The binder covered a largely hydrophobic stretch of helix on the target, along with the loops beside it and a few lysines around the rim. The target was a Sphingomonadaceae protein annotated as "polyketide cyclase / dehydrase and lipid transport", and the binder was a 74-residue minibinder. Nothing was tested at the bench, so all structures and binding effects here are computed.

Target sequence: MPAIKKHAQATINRSADDIWARIGNFADISWIPGTEPQNCTMNGNLRSVTKDAWSFNLVQRLTEHDDKRHTYSYDLPEPISFESIAGPGKIVHVLNGTLTVTPTGESQSHVTWDLEAEDFIAGGAFVEYQLALDTVKAELEG

Starting binder: MKEVSRKEALEALRRVYEKYPDEESLAKNIEAVLNNEDFKLAMHALGLKPGDDYKDPEIQARLIKLALEELESQ

Computed backbone of the complex, before any changes:
Amino acid sequence: MPAIKKHAQATINRSADDIWARIGNFADISWIPGTEPQNCTMNGNLRSVTKDAWSFNLVQRLTEHDDKRHTYSYDLPEPISFESIAGPGKIVHVLNGTLTVTPTGESQSHVTWDLEAEDFIAGGAFVEYQLALDTVKAELEG
Amino acid sequence: MKEVSRKEALEALRRVYEKYPDEESLAKNIEAVLNNEDFKLAMHALGLKPGDDYKDPEIQARLIKLALEELESQ
Repeated sequence: MPAIKKHAQATINRSADDIWARIGNFADISWIPGTEPQNCTMNGNLRSVTKDAWSFNLVQRLTEHDDKRHTYSYDLPEPISFESIAGPGKIVHVLNGTLTVTPTGESQSHVTWDLEAEDFIAGGAFVEYQLALDTVKAELEG
Repeated sequence: MKEVSRKEALEALRRVYEKYPDEESLAKNIEAVLNNEDFKLAMHALGLKPGDDYKDPEIQARLIKLALEELESQ
């Protein structure tokens, strides 16, 4: 099955620099709901995330990081078996992401999180990405 | 577990919304929702692990709303 693309977005009433200070560190996932900072480790460009419910580590490779352009991208260095949460034969070969903050005004920015992933997980990954953007919007604006 | 179609997942999540028709109602009743078999079926179909990762009831209710919107978009 070819991978499919999803696009999460939010308008956040903060400067791009302020937003990027919160979300622009690939190693810091504390802004993302459903994650625990103690379950996130780095080895070079590889980020490993675990959860008690998973029989696998989610290992993602940072492929681009540009703090001046407020963007980073990542992919999978190796396929990951999602069988423990999605059933037999569910192997993720593609899970690519790009997070970008674009200023749209003095104190307003557009945040995008582009995703390319296997069909069977793309919807759930999009839901988690959009939830994270909505949550950090509330955090930063409240 | 049998593979769940998007149509089955959508119908399951719509049944949850019939009982809890908005985010406030979902959040107030989140324990019942997390134990609901239709909710679990819909989350499994999306490759999401329900419940324990989203301890804040309002965040969980928002996740459910987003899941419904995603299933409806196809």

At the outset, the binder's fourth helix laid I59, R62, L63, L66 and E70 along the target helix bearing V127 and L131. The preceding binder loop touched the same helix and the target loops around P33 and K51. Binder E3, D53 and E70 formed salt bridges with target K90, K51 and K6, respectively.

## Trial 1: L63A

L63A was predicted to destabilize the complex severely. Leucine in the binder's fourth helix had rested against target L131, whereas alanine only grazed V127 and L131. Binder D53 also lost touch with target G34. A methyl group was probably too small to cover this hydrophobic patch.

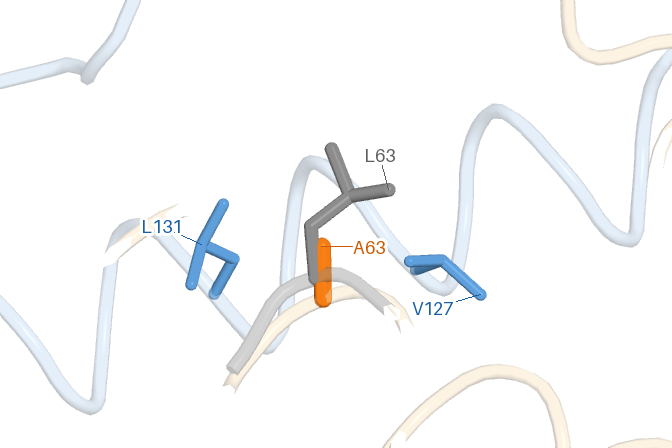
L63A near target V127 and L131, with the old side chain gray, the new one orange and target residues blue. Only one of the repeated predictions is pictured each time, with dashes for its possible hydrogen bonds; the text goes by what most predictions agree on, which may be fewer bonds.

## Trial 2: R62K

With R62K, predicted affinity was higher, and this variant became the current lead. Arginine had contacted target L131 and D134, while lysine kept only L131. The slimmer side chain may have fitted beside the helix more easily, though losing a contact does not itself explain a gain.

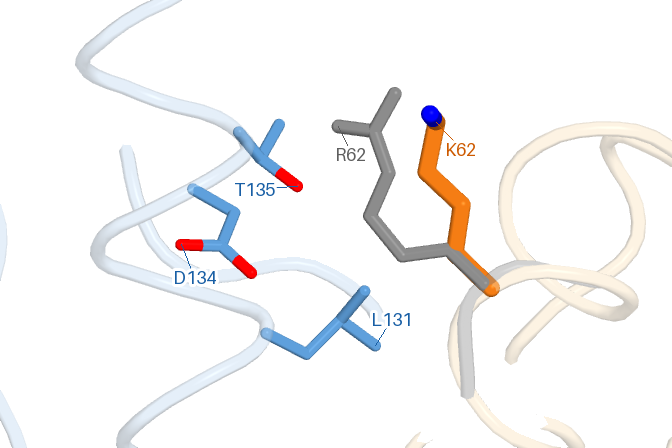
R62K with target L131, D134 and T135.

## Trial 3: E58K

E58K left predicted affinity about the same and was not kept. Neither residue at this fourth-helix position made steady contact with the target. Elsewhere, binder K55 gained a salt bridge to target E36, and binder D53 lost contact with target G34.

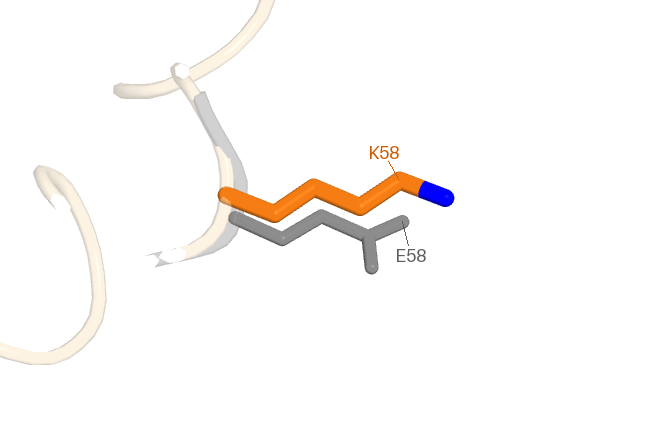
E58K, with no target residue close enough to draw.

## Trial 4: D53N and E70M

Together, D53N and E70M were expected to reduce affinity sharply. The variant could not be placed reliably on the target. Both mutations removed an acid that had paired with a target lysine, K51 for the loop aspartate and K6 for the helical glutamate. Losing those salt bridges was a plausible cause, but neither mutation could be blamed individually.

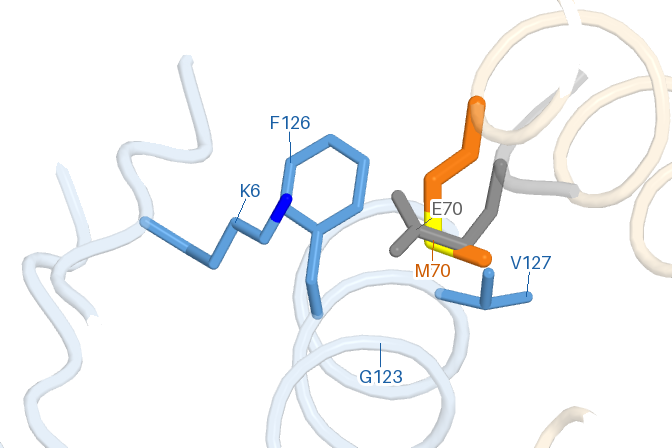
E70M with target K6, G123, F126 and V127.

## Trial 5: L66I

L66I made no real difference to predicted stability, so the current lead stood. Isoleucine touched target V127, Q130 and L131 just as leucine had, and binder L63 and A67 picked up contact with V127. This helical site appeared to accept either shape of similarly sized aliphatic side chain.

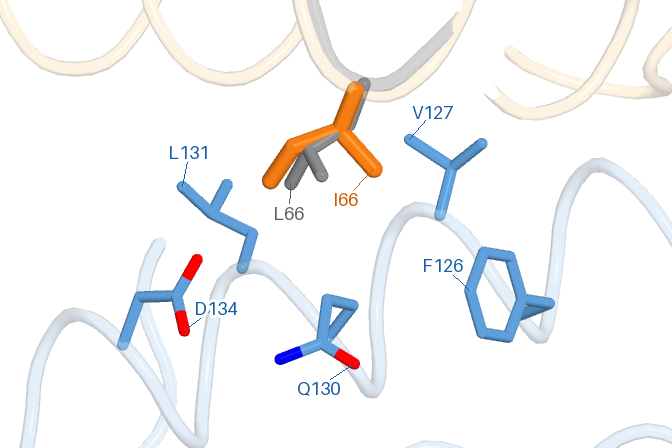
L66I with target F126, V127, Q130, L131 and D134.

## Trial 6: K49F and L63F

Predicted affinity was far lower with K49F and L63F. In the binder loop, F49 kept lysine's contact with target I85 but lost A53, while F63 touched V127 instead of L131. Binder H44 lost its hydrogen bond to the I85 backbone and its contact with A86, and binder L48 left target E128. The rings may have disturbed the fit, though their separate effects were unknown.

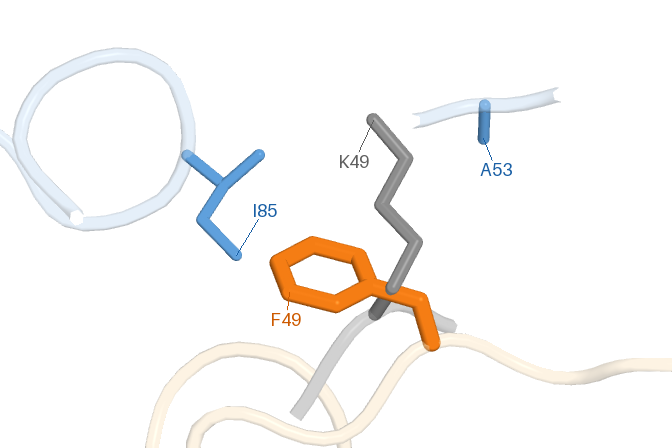
K49F with target A53 and I85.

## Trial 7: L66F

L66F was predicted to destabilize the complex greatly. No dependable binding arrangement emerged to replace leucine's contacts with target V127, Q130 and L131. Since isoleucine had been tolerated, the likely problem was fitting a larger, rigid ring between the helices.

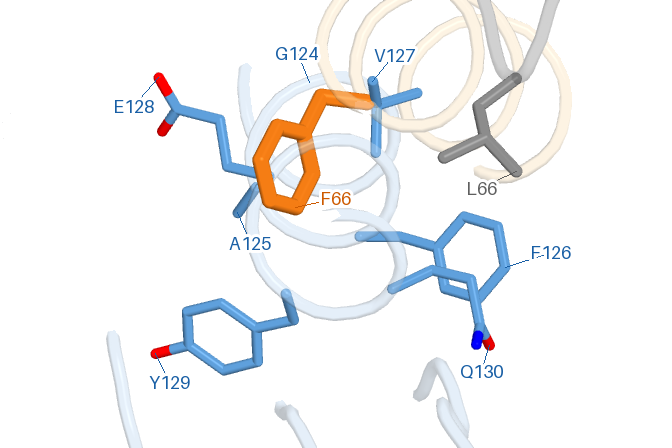
L66F laid onto the earlier design's pose, with target G124 through Q130.

## Trial 8: D52E

D52E was expected to enhance affinity and joined R62K in the current lead. The loop aspartate had made no steady target contact, and the longer glutamate just brushed target A53. Binder L63 gained contact with V127, but H44 lost its hydrogen bond, and D53 left G34 and sat near the like-charged target E128. These mixed changes gave no clear reason for the improvement.

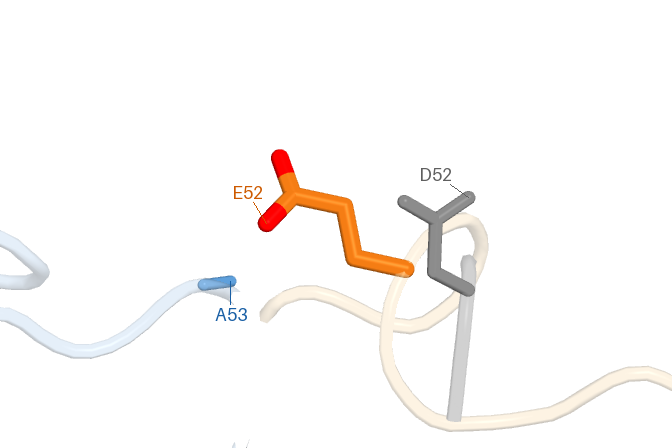
D52E with target A53.

## Trial 9: G47I

G47I gave a much lower predicted affinity. The loop glycine had lightly touched target I85, but the binder now shifted and isoleucine found no steady partner. Binder D53 also moved away from target E128. The branched side chain may have been hard to accommodate in this particular sequence.

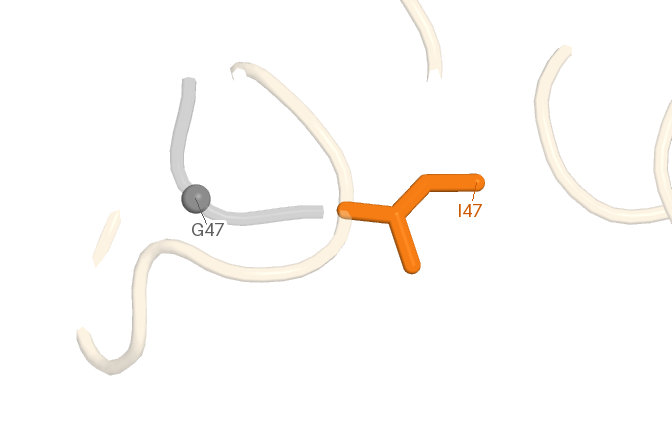
G47I with the old binder laid onto the new pose and no target residue close enough to draw.

## Trial 10: Y17F and G47I

Pairing Y17F with G47I was predicted to destabilize the complex strongly. The binder's placement was too uncertain to read contacts from. Y17, in the binder's first helix, had made no steady target contact, and G47I alone had already fared badly, so removing the hydroxyl evidently offered no rescue.

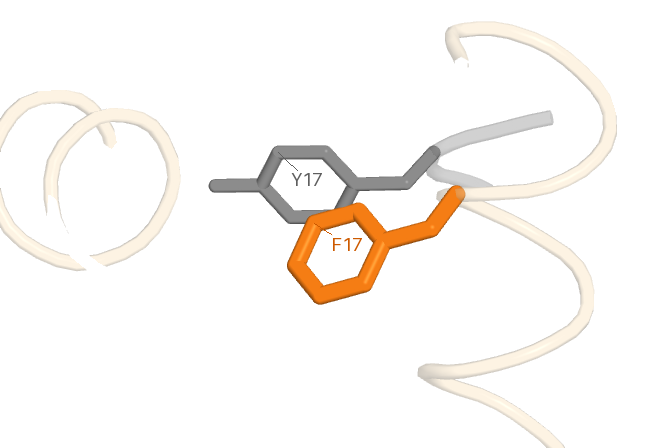
Y17F laid onto the earlier design's pose, with no target residue close enough to draw.

## Trial 11: L63T

L63T was expected to reduce affinity substantially. Leucine had by now been nestled against both target V127 and L131, and the shorter, more polar threonine scarcely reached them. As with alanine, the loss suggested that this position needed leucine's hydrophobic reach.

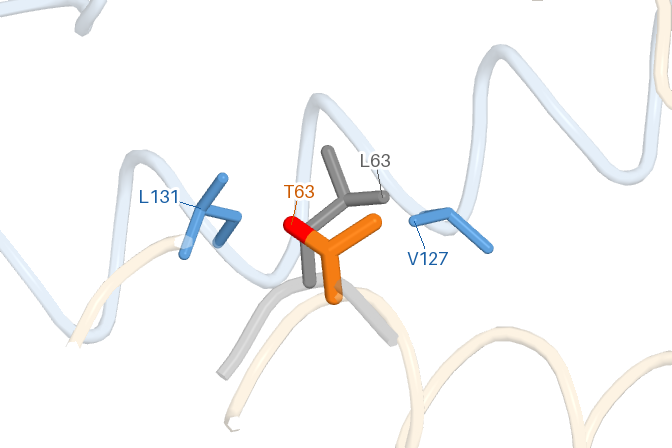
L63T with target V127 and L131.

## Trial 12: G47I and Q74S

Predicted affinity fell steeply with G47I and Q74S. Again, no trustworthy placement was found. Q74, the binder's last residue, had no steady target contact, and shortening it to serine did not offset the loss already seen with G47I.

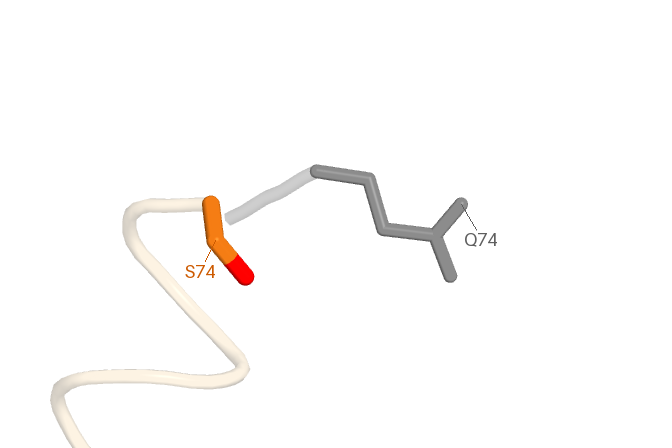
Q74S laid onto the earlier design's pose, with no target residue close enough to draw.

## Trial 13: K49P and E52D

The combination of K49P and E52D was predicted to destabilize the complex markedly. Proline kept target I85 and added A53, while restoring aspartate removed position 52's light touch on A53. Binder L63 lost V127, E70 lost F126, and D53 moved away from E128. Proline may have constrained the loop, but the variant also undid a favorable mutation, so the causes could not be separated.

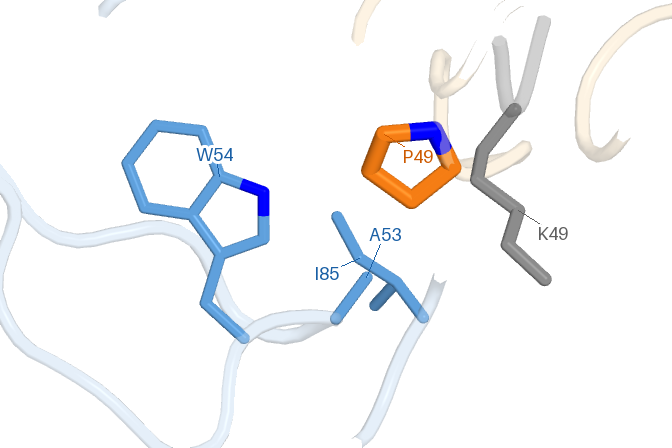
K49P with target A53, W54 and I85.

## Trial 14: L41I

Predicted affinity was essentially unchanged by L41I, which was dropped. Neither side chain at this position in the binder's third helix steadily touched the target, consistent with a conservative swap having little effect.

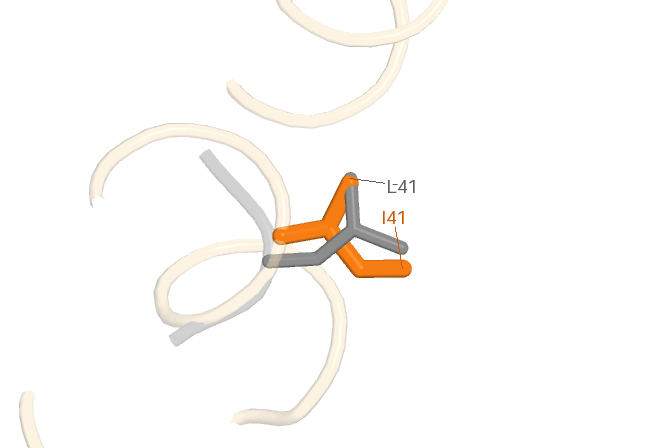
L41I, with no target residue close enough to draw.

## Trial 15: K49W

K49W was expected to leave affinity roughly where it was, and the current lead stayed. Lysine had touched only target I85, whereas tryptophan spread across F82, I85, A86 and I121 and hydrogen-bonded to the I85 backbone. Nearby contacts were reshuffled: binder L48 lost E128, Y54 gave up P33 to I59, and D53 regained G34 while trading the acidic neighbor E128 for E36. Those shifts may have canceled any benefit from the ring.

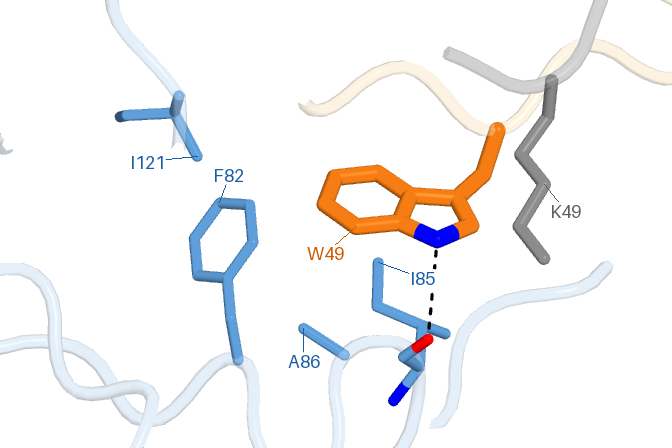
K49W with target F82, I85, A86 and I121.

## Trial 16: D53R

D53R lowered predicted affinity. Reversing the charge ended the close approach to target E128 but broke the salt bridge with K51, and arginine lay against P33 instead. Binder L46, Y54 and L63 also lost contact with G123, L131 and V127, respectively. The acid probably helped hold the loop in place.

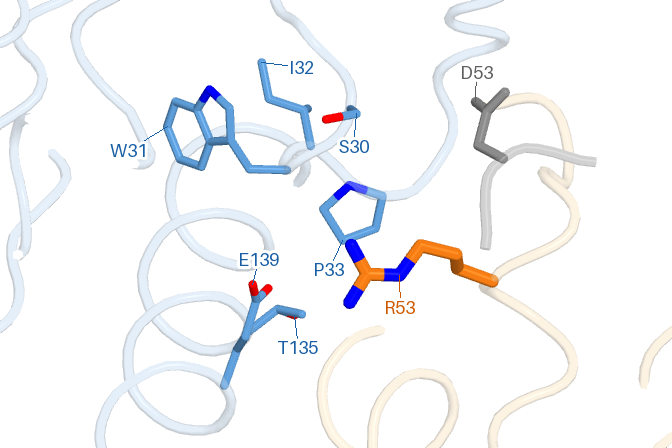
D53R with the old binder laid onto the new pose, near target S30, W31, I32, P33, T135 and E139.

## Trial 17: G47I and E58K

G47I with E58K was predicted to stabilize the complex, and both entered the current lead. Where glycine had only skimmed target I85, isoleucine now settled against I85 and A86. K58 still had no steady target contact, binder K49 lost I85, and Y54 lost its hydrogen bond to target E128.

The new hydrophobic contact plausibly helped, yet G47I alone had been very unfavorable, and E58K had been neutral in an earlier lead. The gain therefore belonged to the pair, and the contacts did not explain their interplay.

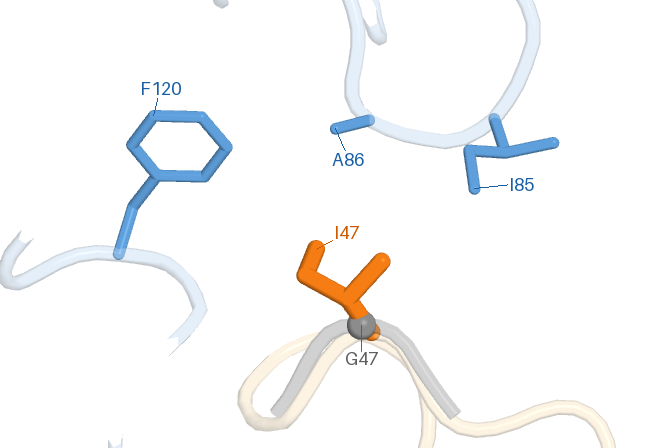
G47I with target I85, A86 and F120.

## The resulting design

The best design overall carried G47I, D52E, E58K and R62K. Its predicted affinity was far higher than the starting binder's, and its interface was modelled with confidence.

Final binder: MKEVSRKEALEALRRVYEKYPDEESLAKNIEAVLNNEDFKLAMHALILKPGEDYKDPKIQAKLIKLALEELESQ

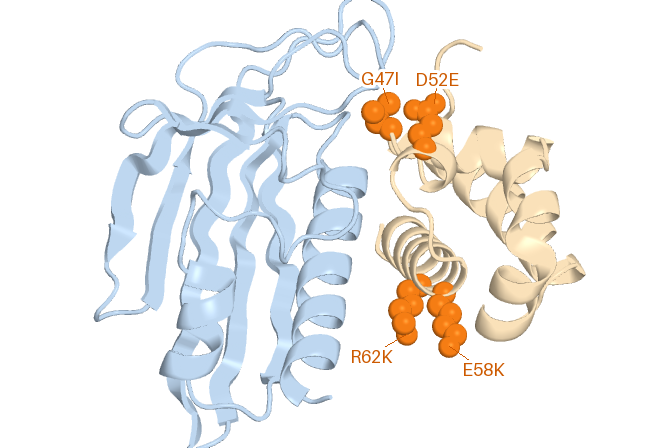
The whole final complex, with the target pale blue, the binder pale orange and side chains that differ from the start as orange spheres.

## What the target wanted

The predictions favored hydrophobic cover over the target helix around V127 and L131, supplied by binder L48, Y54, I59, L63 and L66. Of these, only 63 and 66 were varied. Position 63 did best with leucine, and 66 accepted leucine or isoleucine.

At the rim, they favored keeping acids opposite target lysines. The clearest evidence was for binder D53 against K51, since E70 against K6 was changed only in a pair and E3 against K90 was never changed. They also preferred lysine at 62 and glutamate at 52. Isoleucine at 47, against target I85 and A86, was favored only alongside K58.

The models argued against small or polar residues at 63, phenylalanine at 66 and a positive charge at 53, and they gave no net reward for the extra contact made by tryptophan at 49.